# Mutating a minibinder against tRNA-specific adenosine deaminase

The target is a bacterial tRNA-specific adenosine deaminase.

Target sequence: MSHEYFMKIAIEEAKKSFLLDEVPVGAVIVKDNKIIAKGHNARETLKNALAHAEIIAIDEACRSLGGWRLLDCTMYVTLEPCPMCAGALVNARIKTLVFGAKDYRSGACGSIYNIANDERLNHRIEVIGGILEDECRVLMQYFFRRKRT

Starting binder: SDDSPFGPMTPEDEALFMKLMGEIKQKFIAEVKAGKLSKEERAFREKSIAKILGLEAEYIASLQ

Predicted structure:
């Protein structure tokens, strides 16, 4: 299955956050061409600063695999991970990160920082951005425009 | 202009957003018209969708 196929599923997770008045970020984790975990942003819903889509998906994937290493897993996420989530992906030993829209304010996978692919760390992630970028971006744009009105 | 973290939306961006989210909005409207939602489900979804997607409460009420 293509990167676009799995990113569409991450976008469906992001729509769940949108309808909950949460920042519309969705993530899925794939192993052996199968989705093993999903997450969507829930910071306000759970009253938890750590409740990003990526952290929720990583937590579920670790339970699914019965361990803390997400070897040979790919994360698809609609927005470039922040420093917290990029660090979590490195700690989880994820193989590949695929993201949609860049985050020019806090993106840590190529925009502001490059934590996911920093040679000084003990694990490097293959990073692919721009998959269904426009779809991912317009969800974010509309969400923040509505909050300002 | 309205400064989002990603800049202002173009007309193409607006159309894409409406395509992505329009199916959810239209499905909700159709479910209200068909009477498929419980009173509690409708109230919850009406508040959430109207607030987020710009549906007016008066318009939603008029569908019944």

All structures and outcomes here are computational predictions about the interface, not measurements.

## The first helix and its leading loop

Binder Leu16 rests against target Asp134, Glu135 and Val138. Does the Leu16 to Glu mutant lose affinity? Yes, predicted affinity is lost. The mutant cannot be placed reliably, plausibly because a negative charge now faces two acidic residues. The starting design remains the parent, the best design so far.

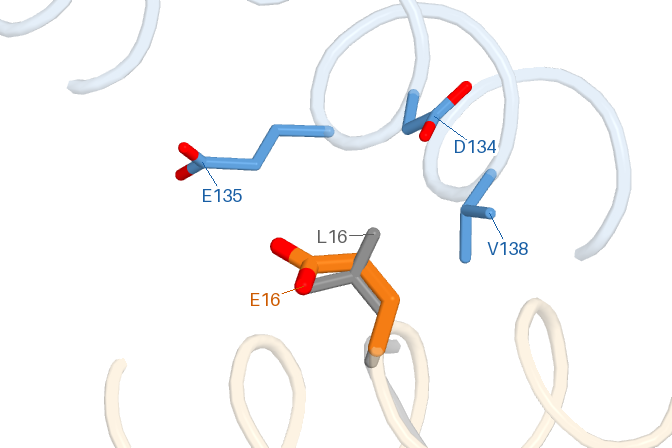
Leu16 to Glu, with the old side chain gray, the new one orange, and target Asp134, Glu135 and Val138 blue. In every panel, a dashed line is a polar contact in that particular model; the discussion ignores those that don't recur across predictions.

Binder Asp2 grazes target Arg148, while Phe6 nestles among target Leu79, Arg137, Met140 and Gln141. Is combining Asp2 to Trp, Phe6 to Thr and Leu16 to Tyr expected to enhance or reduce affinity? It is expected to reduce it. Again no dependable binding arrangement emerges. Losing Leu16 is a suspect, though the mutations are not separated.

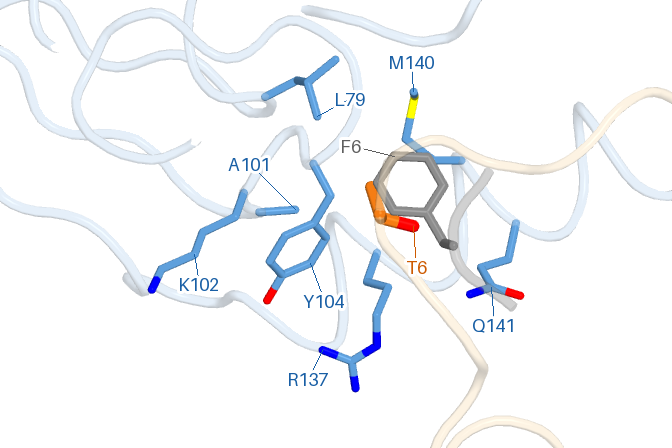
Phe6 to Thr near target Leu79, Arg137, Met140 and Gln141.

Binder Met9 touches target Val138, Gln141 and Tyr142, while Asp13 and Glu14 form salt bridges with target Arg137 and Arg145. With Met9 to Gln, Asp13 to Val and Glu14 to Gln, would this be a poorer binder? No, it is predicted to be about as good, so the parent stays. The binder shifts and loses both bridges, but Gln9 hydrogen-bonds to target Tyr142, perhaps compensating.

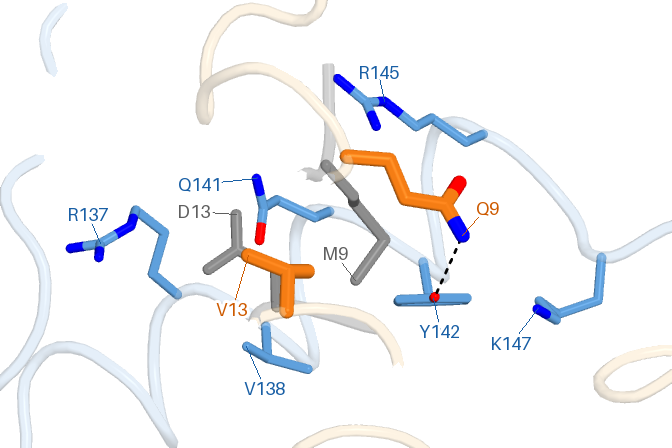
Met9 to Gln and Asp13 to Val near target Arg137, Val138, Gln141 and Tyr142.

Binder Asp3 only brushes target Arg148. Say we change Asp3 to Ser: gain, loss or no real change? Computed binding shows no real change, and the mutation is dropped. Serine hydrogen-bonds to that arginine, but such a bond near a chain end may be worth little.

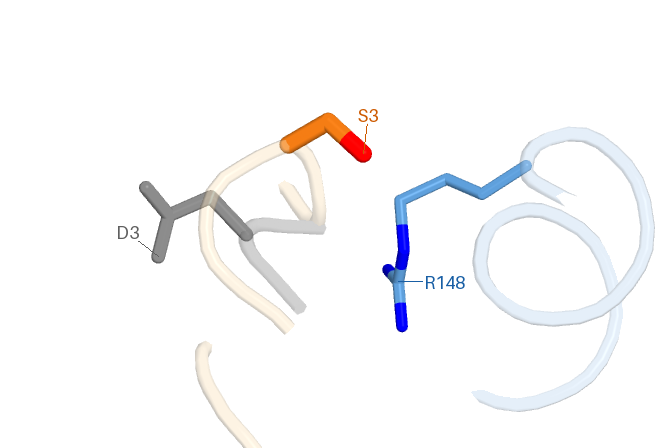
Asp3 to Ser beside target Arg148.

Binder Met21 lies against target Lys15, Phe18 and Leu139. Is Met21 to Arg bad news for binding? No, good news: predicted binding rises, and this mutant becomes the parent. Arginine leans on target Tyr142 instead, and binder Ile24 takes over from Phe17 in touching target Phe18. The gain may reflect this wider repacking more than the charge.

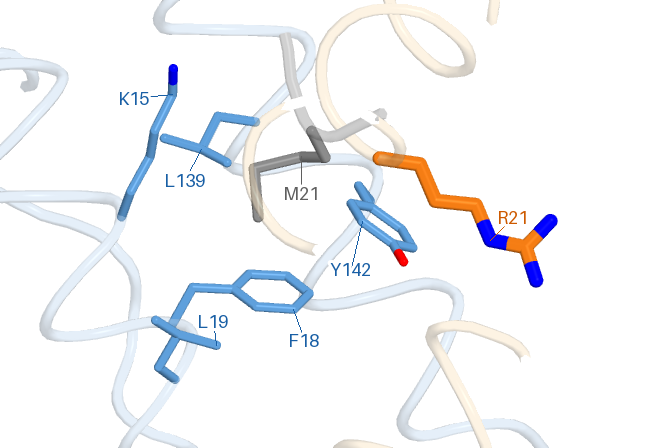
Met21 to Arg among target Lys15, Phe18, Leu139 and Tyr142.

Binder Val32 makes no lasting contact with the target. Does Val32 to Ile reduce affinity? No, modelled affinity increases greatly, making this the new parent. Isoleucine also stays clear of the target, so direct contacts do not explain the gain. Elsewhere, binder Met9 and Phe17 regain target Tyr142 and Phe18, Pro8 makes a backbone hydrogen bond to target Gln141, and Arg21 loosens its hold on target Tyr142.

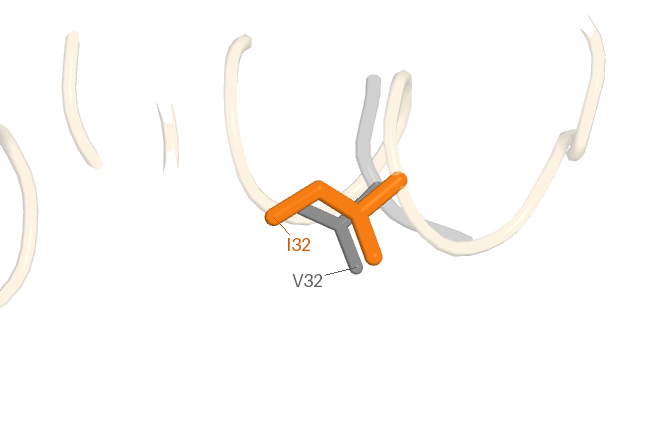
Val32 to Ile, with the old binder overlaid on the new pose and no target residue close enough to draw.

## The second helix

Binder Phe44 spans target Lys16, Leu19 and Leu20. Does the Phe44 to Ile mutant lose affinity? Yes, the predicted loss is large. Isoleucine reaches only target Leu20, the binder shifts, and its Phe17 loses target Phe18 and Leu139. The broad ring probably braces the binder in a way the smaller side chain cannot.

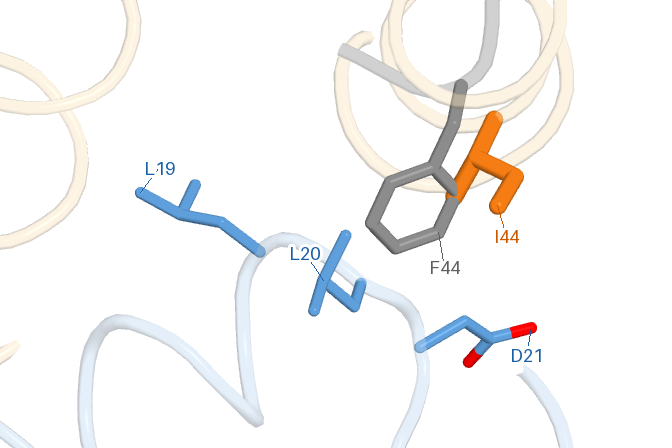
Phe44 to Ile near target Leu19, Leu20 and Asp21, with the old binder overlaid on the new pose.

Binder Glu40 has no regular partner on the target. Should we expect Glu40 to Ser to enhance or reduce affinity? Neither is expected, and the parent stands. Serine finds no partner either, which probably explains the indifference.

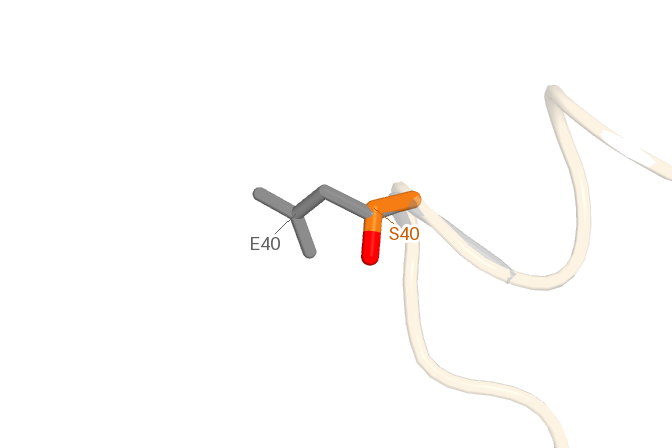
Glu40 to Ser, with no target residue close enough to draw.

In this parent, binder Ile52 sits against target Leu19. Would Ile52 to Val make a poorer binder? Yes, a far poorer one in the prediction. Valine meets target Phe18, Tyr142 and Arg146 instead, while binder Phe17 loses target Phe18 and Leu139. Removing a single carbon seems to disturb how both helices sit.

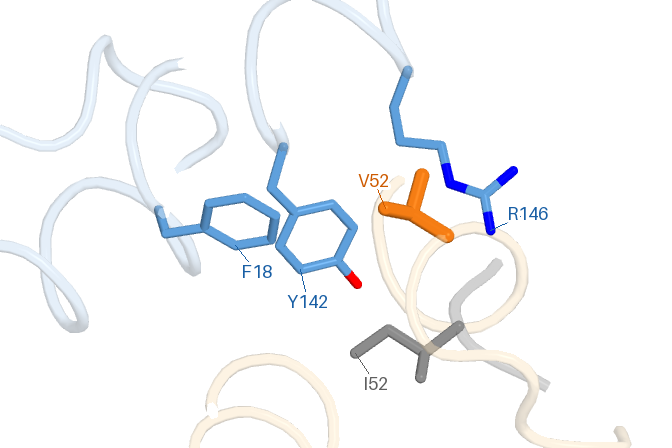
Ile52 to Val near target Phe18, Tyr142 and Arg146, with the old binder overlaid on the new pose.

Binder Glu58 forms a salt bridge with target Arg146. Say we introduce Glu58 to Leu: gain, loss or no real change? A loss in computed binding. Leucine makes no stable contact, and the missing charge pair is the likely cost.

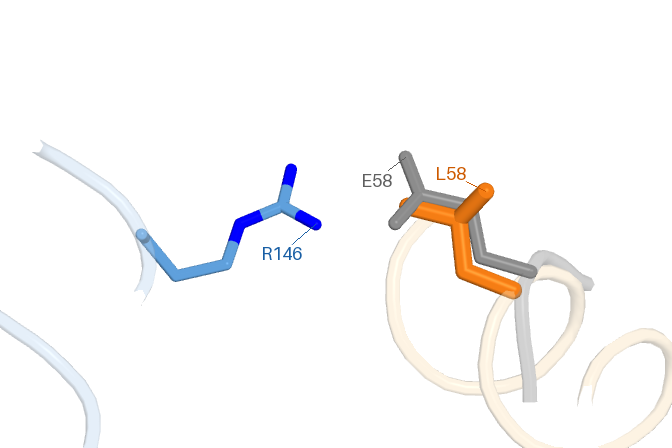
Glu58 to Leu beside target Arg146.

## Across the loop and both helices

Binder Ser4 skims target Arg105, Gln141 and Phe144, Arg21 grazes target Tyr142, and Ala50 has no consistent contact. Are Ser4 to Asn, Arg21 to Met and Ala50 to Lys together bad news? No, predicted binding rises, and all three enter the parent. Asn4 hydrogen-bonds to the backbone of target Gln141 and touches target Phe144. Met21 returns to target Lys15 and Phe18, Lys50 stays free, and binder Leu55 picks up target Tyr142. This mutant alone cannot show which mutation matters.

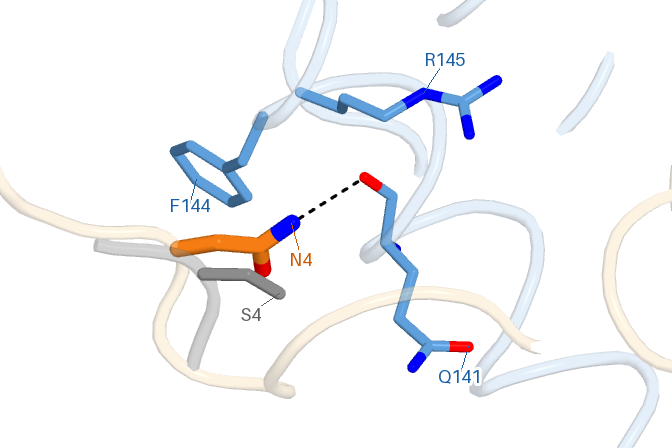
Ser4 to Asn near target Gln141, Phe144 and Arg145.

Does reverting Asn4 to Ser, at those contacts with target Gln141 and Phe144, reduce affinity? No, modelled affinity seems steady, and the parent keeps Asn4. Serine loses the hydrogen bond and makes only glancing contact. The preceding gain therefore probably comes from binder Met21, Lys50 or both.

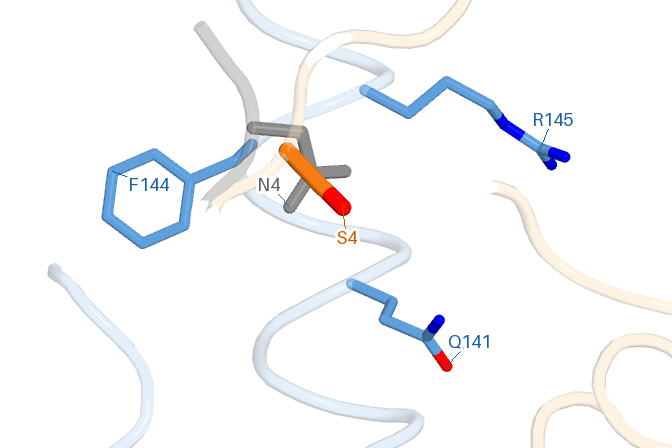
Asn4 to Ser near target Gln141, Phe144 and Arg145.

Binder Leu55 contacts the rings of target Phe18 and Tyr142. Does the Leu55 to Ile mutant lose affinity? No, predicted affinity is preserved, and Leu55 stays. Isoleucine keeps only target Phe18, suggesting that a similar hydrophobic side chain suffices.

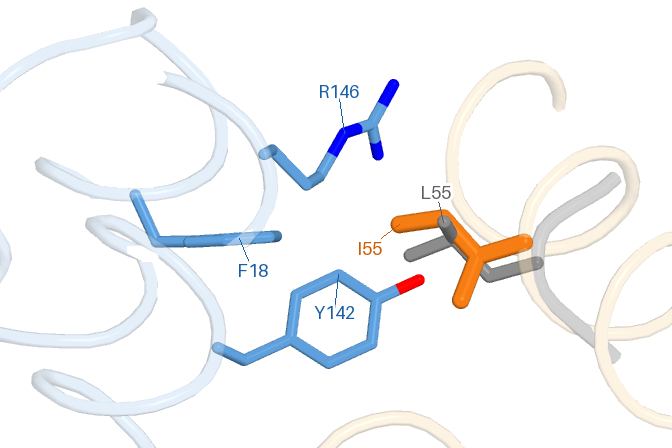
Leu55 to Ile near target Phe18, Tyr142 and Arg146.

Binder Lys27 forms a salt bridge with target Glu12. Is Lys27 to Ser expected to enhance or reduce affinity? It is expected to do neither, leaving the parent unchanged. The bridge disappears, and binder Glu23 ends up near the like-charged target Glu12. Water may screen these charges enough to mute both effects.

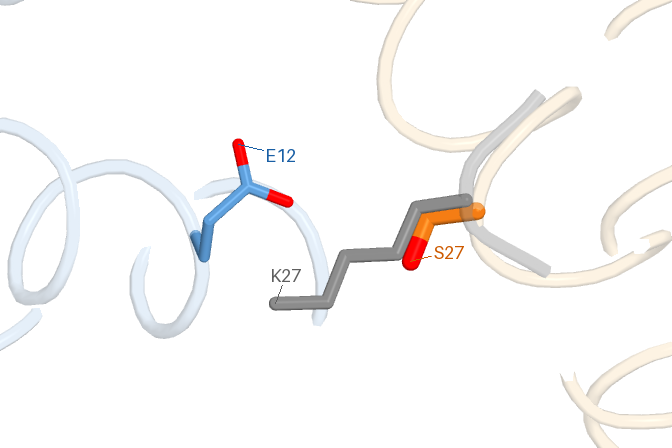
Lys27 to Ser beside target Glu12.

## Around target Gln141

Binder Gly7 makes a backbone hydrogen bond to target Gln141. Would Gly7 to His make a poorer binder? No, it is computed to be about as good, and is not kept. Histidine only brushes that glutamine, and binder Phe6 and Pro8 also lose their backbone bonds to it. This network appears dispensable.

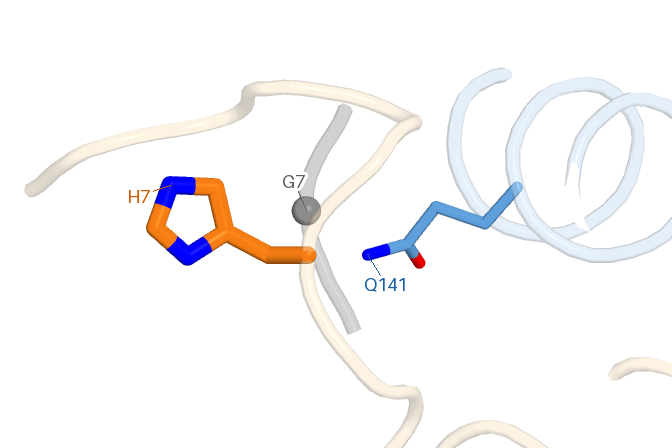
Gly7 to His beside target Gln141.

Binder Pro5 rests on target Arg105 and Phe144. Say we make Pro5 to Glu: gain, loss or no real change? No real change is predicted, so proline stays. Glutamate gives up those contacts and approaches the negative target Asp103, a mismatch that a flexible loop may absorb.

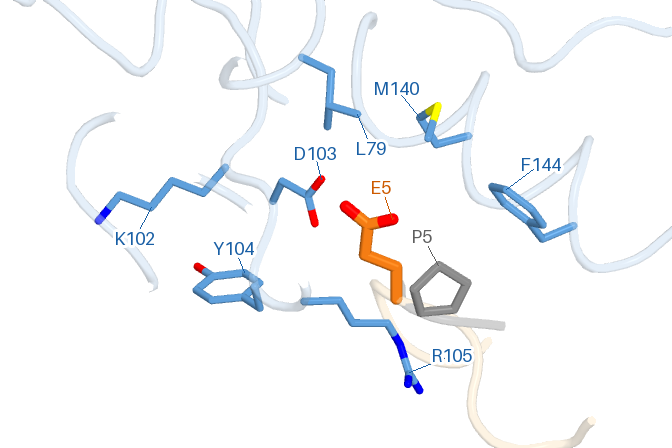
Pro5 to Glu near target Asp103, Arg105 and Phe144.

Binder Asp13 pairs with target Arg137, Leu16 covers target Asp134, Glu135 and Val138, and Ile52 touches target Leu19. Are Asp13 to Phe, Leu16 to His and Ile52 to Phe bad news? Yes, predicted binding suffers badly. Phe13 trades the salt bridge for contact with target Gln141, His16 keeps only target Glu135, and Phe52 finds no stable partner. Earlier mutants make positions 16 and 52 likely contributors, though neither is isolated here.

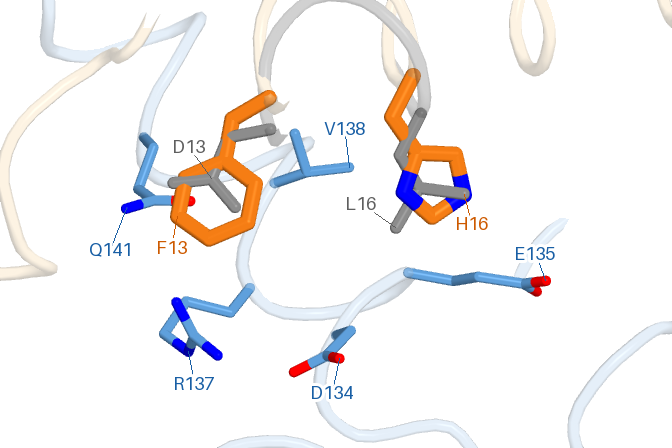
Asp13 to Phe and Leu16 to His near target Glu135, Arg137, Val138 and Gln141.

Binder Phe6 fits among target Leu79, Arg137, Met140 and Gln141. Does Phe6 to Gly reduce affinity? No, modelled affinity seems steady, and the parent is retained. Glycine keeps just a faint contact with target Gln141. The contacts do not explain why so much packing is expendable, though the helices may carry most of the load.

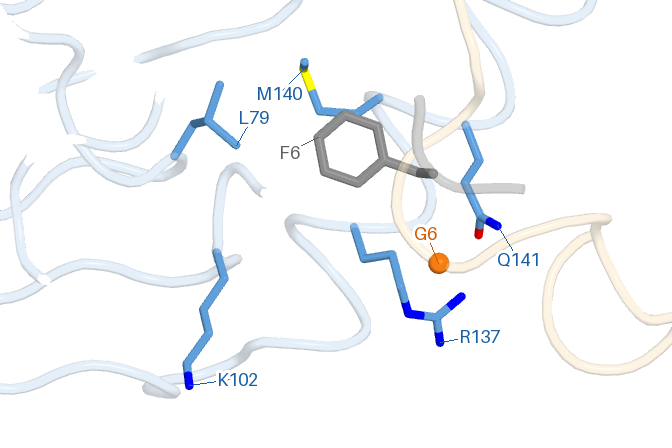
Phe6 to Gly near target Leu79, Arg137, Met140 and Gln141.

## The whole interface

The best design carries Ser4 to Asn, Val32 to Ile and Ala50 to Lys, with Met21 restored. It is predicted to bind far better than the starting design, through a confidently modelled interface.

Final binder: SDDNPFGPMTPEDEALFMKLMGEIKQKFIAEIKAGKLSKEERAFREKSIKKILGLEAEYIASLQ

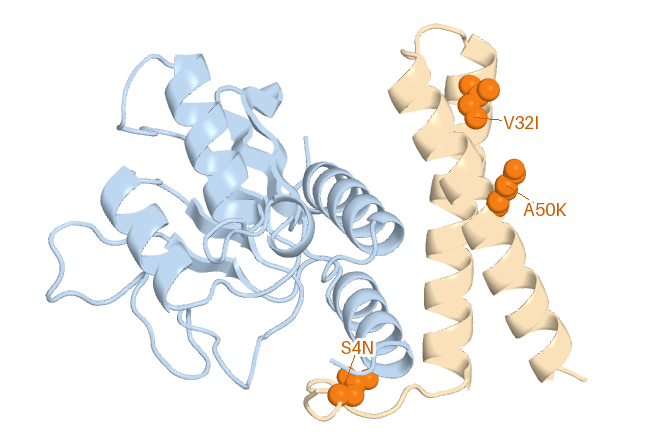
The final complex, with the target pale blue, the binder pale orange and side chains that differ from the start as orange spheres.

The predictions favor a closely fitted hydrophobic face on the binder's helices: leucine at 16 against target Val138, an aromatic ring at 44 over target Leu19 and Leu20, and isoleucine at 52 beside target Leu19. Binder Phe17, Leu20 and Ile24 complete this face but are untested. Isoleucine at 32 helps, apparently indirectly, and glutamate at 58 beats leucine in a parent where it pairs with target Arg146. Position 21 accommodates methionine or arginine, each appearing in an improved mutant.

The loop tolerates the single mutations tried, and the salt bridges from binder Asp13, Glu14 and Lys27 appear replaceable. What the predictions disfavor is an acid at position 16, a smaller side chain at 44 or 52, and combinations that replace Leu16.